# Nanobody changes at a nonpolar site on a VWA-like domain

How can a binder cover a patch of leucine, isoleucine and valine side chains while accommodating the charged groups around it? That is the problem posed by this site on a VWA-like domain-containing protein from a Gammaproteobacteria bacterium. All structures and binding effects here come from computational prediction, not from experiment.

Target sequence: MIVAVDTSGSISETEIEQFISEIDAIKSLLRARITLLACDAGLAPDCPWVFESWDEFRLPGNIIGGGGTRFTPVFDWADMQDSAPDLLVYFTDADGPFPQQMPQYPVLWLVKGKTAVPWGQRVQLN

Starting nanobody: QVQLVETGGGSVQAGDSLTLSCAASERIENIFIMGWYRQVPGKEREPVAALIVESGYTNYADSVEGRFTISRDNAKNTMYLRMSSLKPEDTAVYYCAAYVEVSPGRFETYWGQGTQVTVSS

The two are predicted to dock like this:
């Protein structure tokens, strides 16, 4: 499973902490292998971070963000991998340009705020 | 207070099938994750099968892949675990759980009381 976190300047430190808490719960309850990406206008230089199903989830050291918002770099990265993910989960406020084409794997958007997503499934975060 | 109740446990022979059910004491809104977990005495509780409700994404423990199927009936607000080709190693107490947004930004995990499954060779 790929998990992407929006680290753009519109996402507060408190909201990042909420995203991390949800990723920890997802990993624990599903016992899933997590490939973590962080993205503002581009992918964070140190991603991906891989957590095996048995690993404890920990936030990587300093995730560098605060730039603009683009979602396409995450999907471009996923498209370059040898195999498609079985699920991509994206934590965001959905305030940025989306790829025009829906990928062939499932995408779940966990959205803080009221902004709609153009495709994939949407879960409201408060 | 919401409570989860497991049913369908019991004693069976190796190779048999068994279906577990998990029902809530009242309808639960905003369920994010539902799952089945098992515990053998002296060991930690381990995930067996779980799903993300909105996406239908499922994950299975390697030891049960291809033998067990998790499903949900939204109309009845009930989750199931169909277990086929049961092995003695599947003997455990089985728990259901739901990860729920109980208020804005606040999540809680509800657990059932457990049901015993015993598989004899």
């Amino acid at each position: 499973m790929i998990v992407a976190v929006d680290t753009s300047g519109s996402i507060s430190e408190t909201e990042i902490e909420q995203f991390i808490s949800e990723i920890d719960a997802i990993k624990s309850l599903l016992r899933a292998r997590i490939t973590l990406l962080a993205c503002d206008a581009g992918l964070a230089p140190d991603c991906p971070w891989v957590f095996e199903s048995w690993d404890e989830f920990r936030l990587p050291g300093n995730i560098i963000g605060g730039g603009g918002t683009r979602f396409t770099p995450v999907f471009d990265w996923a498209d370059m991998q040898d195999s498609a993910p079985d699920l991509l989960v994206y934590f965001t406020d959905a305030d940025g340009p989306f790829p025009q084409q829906m990928p062939q794997y499932p995408v779940l958007w966990l959205v803080k705020g009221k902004t709609a997503v153009p495709w994939g499934q949407r879960v409201q975060l408060n | 207070q919401v409570q989860l109740v497991e049913t369908g446990g019991g004693s069976v022979q190796a190779g048999d099938s068994l279906t577990l059910s998990c029902a809530a004491s009242e309808r639960i809104e905003n369920i994010f994750i539902m799952g089945w977990y098992r515990q053998v005495p002296g060991k930690e509780r381990e995930p067996v099968a779980a799903l993300i409700v909105e996406s239908g994404y499922t994950n299975y423990a390697d030891s049960v892949e291809g033998r067990f199927t998790i499903s949900r009936d939204n109309a009845k607000n009930t989750m199931y675990l169909r277990m086929s080709s049961l092995k003695p190693e599947d003997t455990a107490v089985y728990y259901c759980a739901a990860y729920v947004e109980v208020s804005p930004g606040r999540f809680e995990t509800y657990w059932g009381q457990g049901t015993q499954v015993t598989v004899s060779s």

Numbering is sequential along each chain, with no antibody scheme applied. Changes are always in the nanobody, and target residues are identified as such.

At the start, CDR1 and CDR2 lie against the target's helical Ile26, Leu29 and Leu30 and its strand residues Leu87, Leu108 and Leu110. CDR3 reaches target Glu22 and the terminal Asn126. The starting design is the first lead, and each mutant is built on and compared with the current lead.

## 1. Ser55Ala

Ser55Ala is predicted to be advantageous and becomes the current lead. In CDR2, serine only grazes target Leu87 and Gln121, whereas alanine packs against target Leu87 and Leu108. A methyl group probably suits these leucines better than a hydroxyl does. Ile33 also gains target Leu30, although Ile52 and Glu54 release target Leu108.

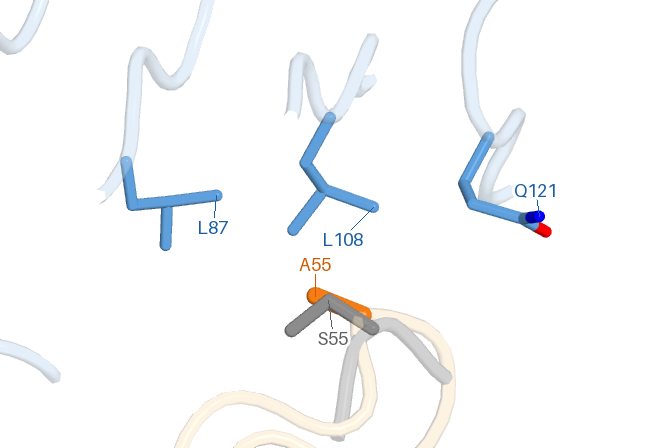
Ser55Ala beside target Leu87, Leu108 and Gln121, with the old side chain gray, the new one orange and target residues blue. The close-ups each come from a single predicted structure, whose polar contacts are dashed; only those that persist from model to model count as bonds in the text.

## 2. Tyr57Met + Asn59Val + Pro104Asn + Gly105Ser

With Tyr57Met + Asn59Val + Pro104Asn + Gly105Ser, predicted binding is sharply reduced. In CDR2, Tyr57 spans target Met1, Leu30, Asp86 and Leu87 and hydrogen-bonds to Asp86; methionine retains only the packing against Asp86 and Leu87. Valine cannot reproduce Asn59's hydrogen bond to the target Leu30 backbone. In CDR3, Asn104 loosens its contact with target Asn126 while Ser105 gains hydrogen bonds there. The CDR2 losses may outweigh that gain.

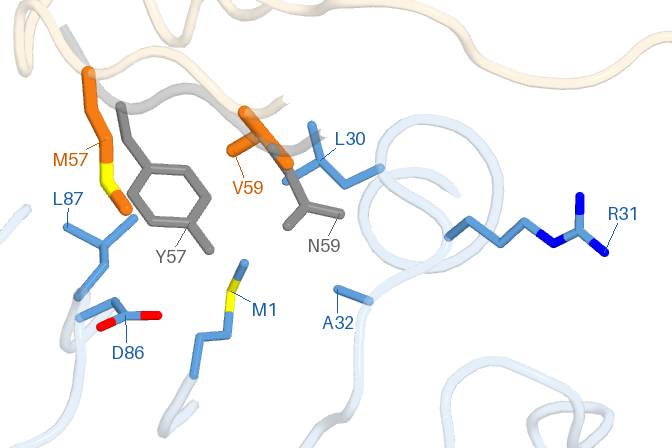
Tyr57Met and Asn59Val near target Met1, Leu30, Asp86 and Leu87.

## 3. Phe32Leu + Tyr57Glu

Phe32Leu + Tyr57Glu scores far below the current lead. The pose shifts: CDR1 residue 32 trades target Ile26 and Leu110 for Val123, and Glu57 rests on target Pro106 instead of the tyrosine's broad patch. Asn59 loses its hydrogen bond. Removing both rings may unseat the nanobody, and glutamate is a poor chemical match for the neighborhood of target Asp86.

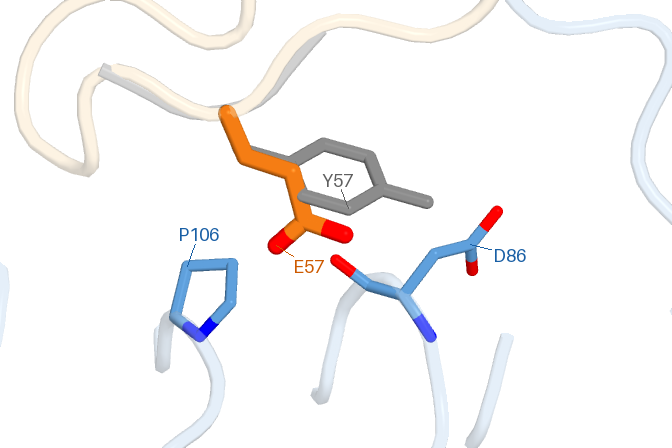
Tyr57Glu with target Asp86 and Pro106, the old binder overlaid on the new pose.

## 4. Tyr57Phe + Phe107Leu

Tyr57Phe + Phe107Leu is expected to be a weaker binder. Phe57 keeps the tyrosine's packing but cannot hydrogen-bond to target Asp86. In CDR3, Leu107 contacts target Glu22 just as the larger phenylalanine does. This mutant alone cannot show which change carries the cost.

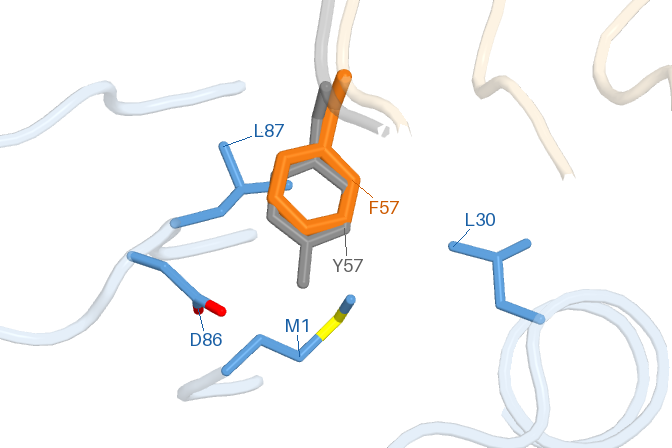
Tyr57Phe among target Met1, Leu30, Asp86 and Leu87.

## 5. Tyr99Ile

Tyr99Ile is predicted to be severely damaging. Tyr99, in CDR3, hydrogen-bonds to target Glu22 and lies against Ala25 and Leu29 on the same helix. With isoleucine, the complex cannot be modelled reliably, so there are no new contacts to read. The short, branched side chain presumably replaces neither the ring's surface nor its polar tip.

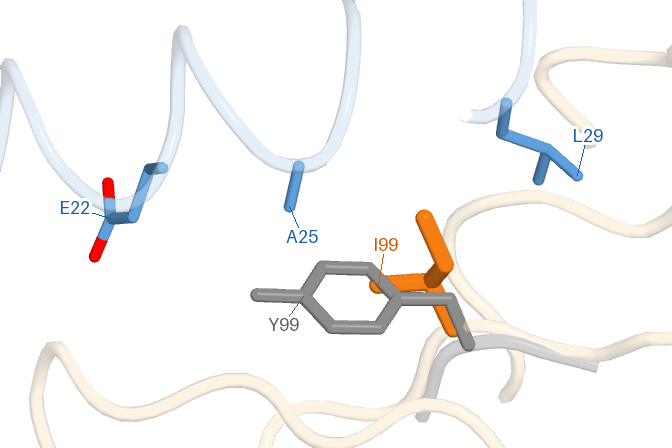
Tyr99Ile with target Glu22, Ala25 and Leu29.

## 6. Tyr57Leu + Phe107Tyr

Predicted binding is greatly reduced by Tyr57Leu + Phe107Tyr. Leu57 touches target Leu87 and Pro106 but gives up Met1, Leu30 and Asp86, and Ala50 also loses target Leu30. Tyr107 keeps target Glu22 and adds Leu125. The losses cluster around position 57, suggesting that hydrophobicity alone is insufficient there.

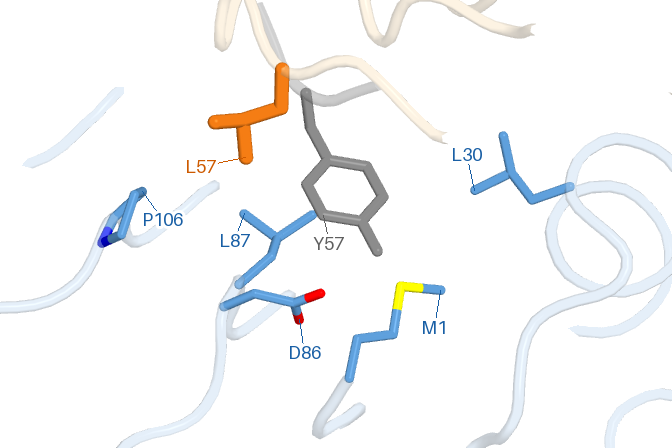
Tyr57Leu with target Met1, Leu30, Asp86, Leu87 and Pro106.

## 7. Tyr57Phe

On its own, Tyr57Phe is predicted to be tolerated, scoring about level with the current lead, which stays in place. The ring still covers target Met1, Leu30, Asp86 and Leu87, so the lost hydrogen bond appears dispensable. This points to Phe107Leu as the liability in mutant 4, at least alongside Phe57, although the contacts do not show why.

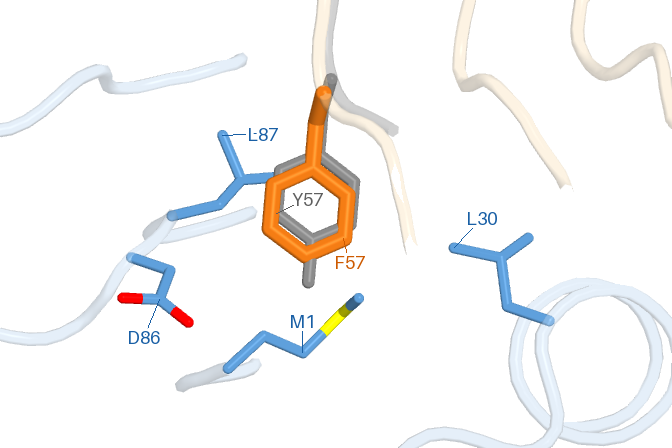
Tyr57Phe next to target Met1, Leu30, Asp86 and Leu87.

## 8. Pro104Arg

Pro104Arg leaves predicted binding essentially unchanged and is not carried forward. Arginine packs against target Asn126, as proline does. This CDR3 position beside the target's terminus seems to have room for a very different side chain.

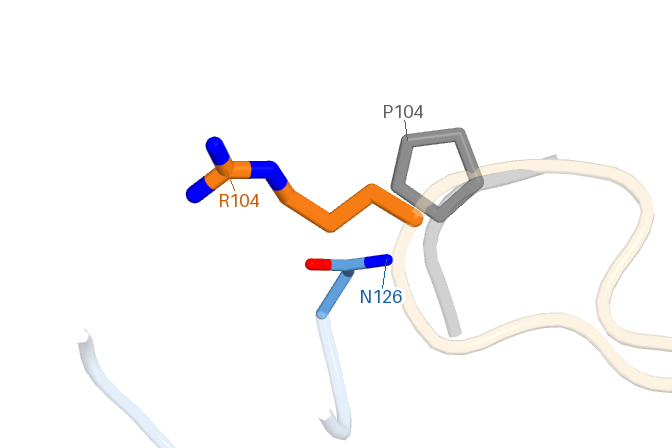
Pro104Arg beside target Asn126.

## 9. Ile52Trp + Glu54Tyr

Ile52Trp + Glu54Tyr scores below the current lead. In CDR2, isoleucine contacts only target Leu30, while tryptophan also reaches Met1, Ile26, Leu87 and Leu108. Tyr54 keeps the glutamate's contact with target Val123. However, Phe32 loses target Ile26 while gaining Leu125, Ala50 loses target Leu30, and Tyr57 loses target Met1. The bulky indole may simply displace its neighbors.

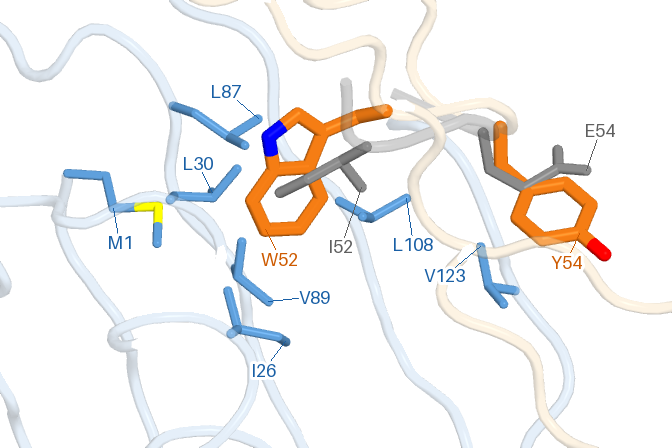
Ile52Trp and Glu54Tyr among target Met1, Ile26, Leu30, Leu87, Leu108 and Val123.

## 10. Phe32Met + Ala55Ser + Asn59Glu + Phe107Lys

Phe32Met + Ala55Ser + Asn59Glu + Phe107Lys is predicted to be damaging. Lys107 forms a salt bridge with target Glu22 and hydrogen bonds to the backbone of target Gln124 and Leu125. But the pose shifts, with Met32 moving from target Ile26 and Leu110 to Val123, and Ser55 from the target leucines to Pro106. Glu59 loses the backbone hydrogen bond and sits near the like-charged target Asp86. The new polar contacts apparently cannot offset these losses.

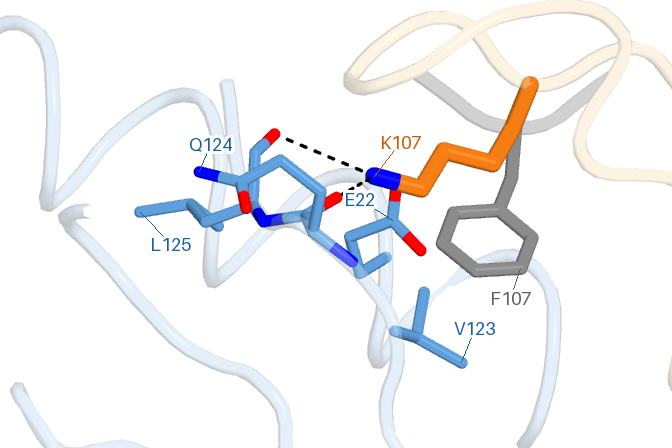
Phe107Lys with target Glu22, Val123, Gln124 and Leu125, the old binder overlaid on the new pose.

## 11. Ile52Val + Gly105Pro

For Ile52Val + Gly105Pro, predicted binding is reduced. Val52 still meets target Leu30, and Pro105, like glycine, only brushes the target. Tyr57 loses target Met1 and its hydrogen bond to Asp86. A smaller residue 52 might support CDR2 less well, or proline might strain CDR3; the contacts do not settle it.

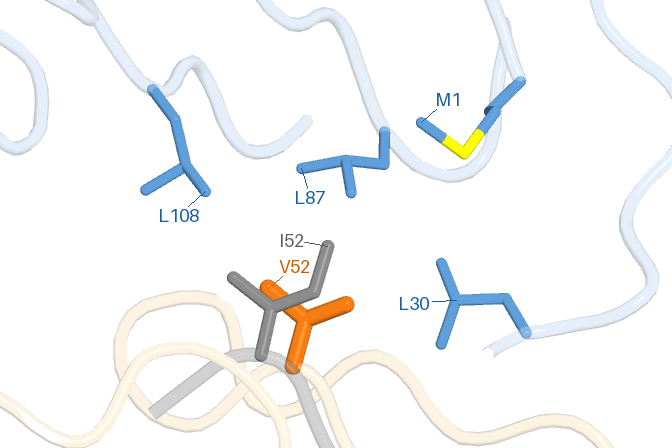
Ile52Val near target Met1, Leu30, Leu87 and Leu108.

## 12. Glu54Leu + Val102Pro

Glu54Leu + Val102Pro is expected to be a stronger binder and becomes the current lead. Glu54 packs against target Val123, whereas leucine only skims target Gln121, Arg122 and Val123. Neither residue at CDR3 position 102 makes a persistent contact. The contacts therefore do not explain the gain, though removing a charge beside a nonpolar surface or stiffening CDR3 could help.

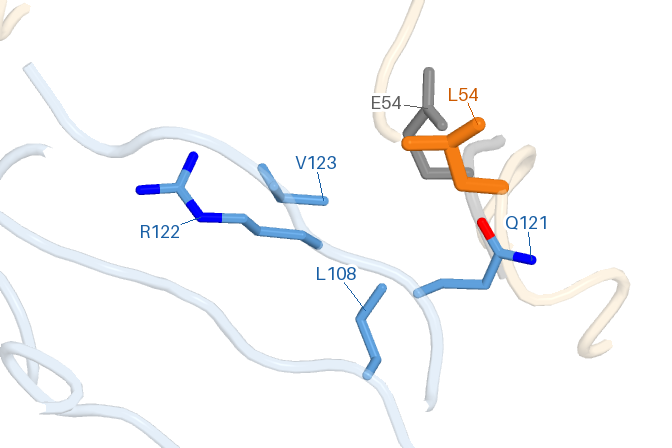
Glu54Leu near target Leu108, Gln121, Arg122 and Val123.

## 13. Tyr99Asp

Tyr99Asp scores far below the current lead. Aspartate keeps target Leu29 but loses Ala25 and replaces the hydrogen bond to target Glu22 with a nearby like charge. Glu101 and Gly105 gain hydrogen bonds to target Asn126, without rescuing the mutant. Since neutral isoleucine also fares badly, repulsion probably compounds the loss of the tyrosine itself.

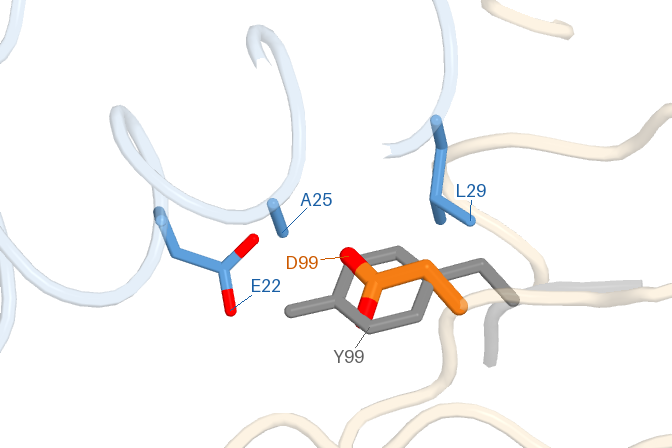
Tyr99Asp with target Glu22, Ala25 and Leu29.

## 14. Met34Val + Gly56Asp + Ser103Thr + Gly105Asp

Predicted binding is improved by Met34Val + Gly56Asp + Ser103Thr + Gly105Asp, which becomes the current lead. Positions 34 (CDR1) and 56 (CDR2) make no lasting contact before or after. In CDR3, Thr103 newly brushes target Glu22 and Asn126, while Asp105 loses glycine's faint touch on Asn126. Elsewhere, Phe32 gains target Val123, Leu54 gains target Leu108 and Asn59 gains target Ala32, though Tyr99 releases target Ala25. The benefit may come indirectly from loop shape, and no single change can be credited.

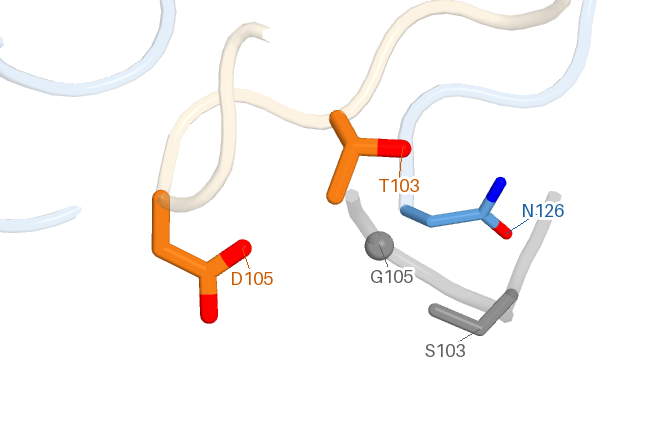
Gly105Asp and Ser103Thr with target Asn126, the old binder overlaid on the new pose.

## 15. Phe32Ile + Tyr99Leu + Pro104Thr + Thr109Ser

Phe32Ile + Tyr99Leu + Pro104Thr + Thr109Ser is expected to be a much weaker binder. Ile32 retains target Val123 but loses Ile26, Leu108 and Leu110. Leu99 contacts target Ala25 and Ile26 in place of Glu22 and Leu29. Further along CDR3, Thr104 gives up target Gln18 and Leu125, and Ser109 leaves target Leu29. The result fits the earlier aromatic losses, though the causes cannot be separated.

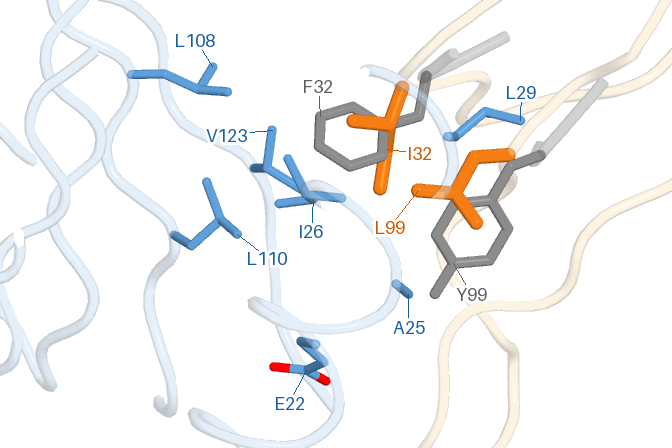
Tyr99Leu and Phe32Ile with target Glu22, Ala25, Ile26, Leu29, Leu108, Leu110 and Val123.

## 16. Ala50Thr + Pro102Val

Ala50Thr + Pro102Val is predicted to be highly damaging. In the current lead, Pro102 packs against target Glu22 and Val123 and forms a backbone hydrogen bond with target Asn126; valine keeps none of this. In CDR2, Thr50 still meets target Leu30, but Asn59 loses target Arg31 and Ala32, and Ile33 loses target Leu29. Both a looser CDR3 and crowding at position 50 are plausible causes.

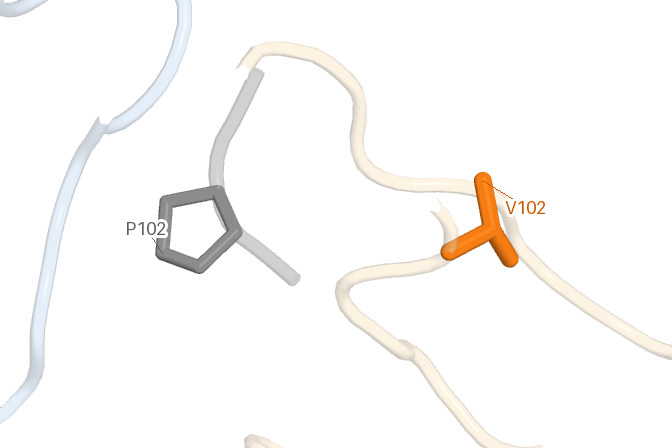
Pro102Val, with the old binder overlaid on the new pose and no target residue close enough to draw.

## What this target wants

Mutant 14 is the best design overall, scoring far above the start with a confidently predicted interface. It carries Met34Val + Glu54Leu + Ser55Ala + Gly56Asp + Val102Pro + Ser103Thr + Gly105Asp.

Final nanobody: QVQLVETGGGSVQAGDSLTLSCAASERIENIFIVGWYRQVPGKEREPVAALIVLADYTNYADSVEGRFTISRDNAKNTMYLRMSSLKPEDTAVYYCAAYVEPTPDRFETYWGQGTQVTVSS

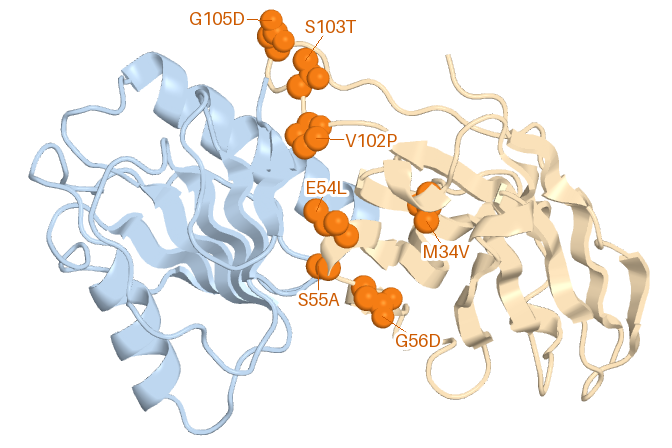
The final complex, with the target pale blue, the nanobody pale orange and side chains that differ from the start as orange spheres.

The predictions favor aromatic anchors on the nanobody. Tyr99 lies on target Leu29 and hydrogen-bonds to Glu22. Position 57 needs a ring over target Met1, Leu30 and Leu87, and either tyrosine or phenylalanine serves. Phe32, over target Ile26, Leu108 and Leu110, and Phe107, against the target helix, also look worth keeping, although they are only ever replaced alongside other changes.

Around these rings, the predictions favor modest nonpolar side chains, most clearly Ala55 against target Leu87. With less direct evidence, they support Ala50 and Ile52 at target Leu30, Leu54 at target Leu108, Asn59 bonding to the target backbone, and Pro102 near the target's terminus. They disfavor replacing the rings with aliphatic residues, putting acids near target Glu22 or Asp86, and adding bulk or polar contacts at the expense of existing packing.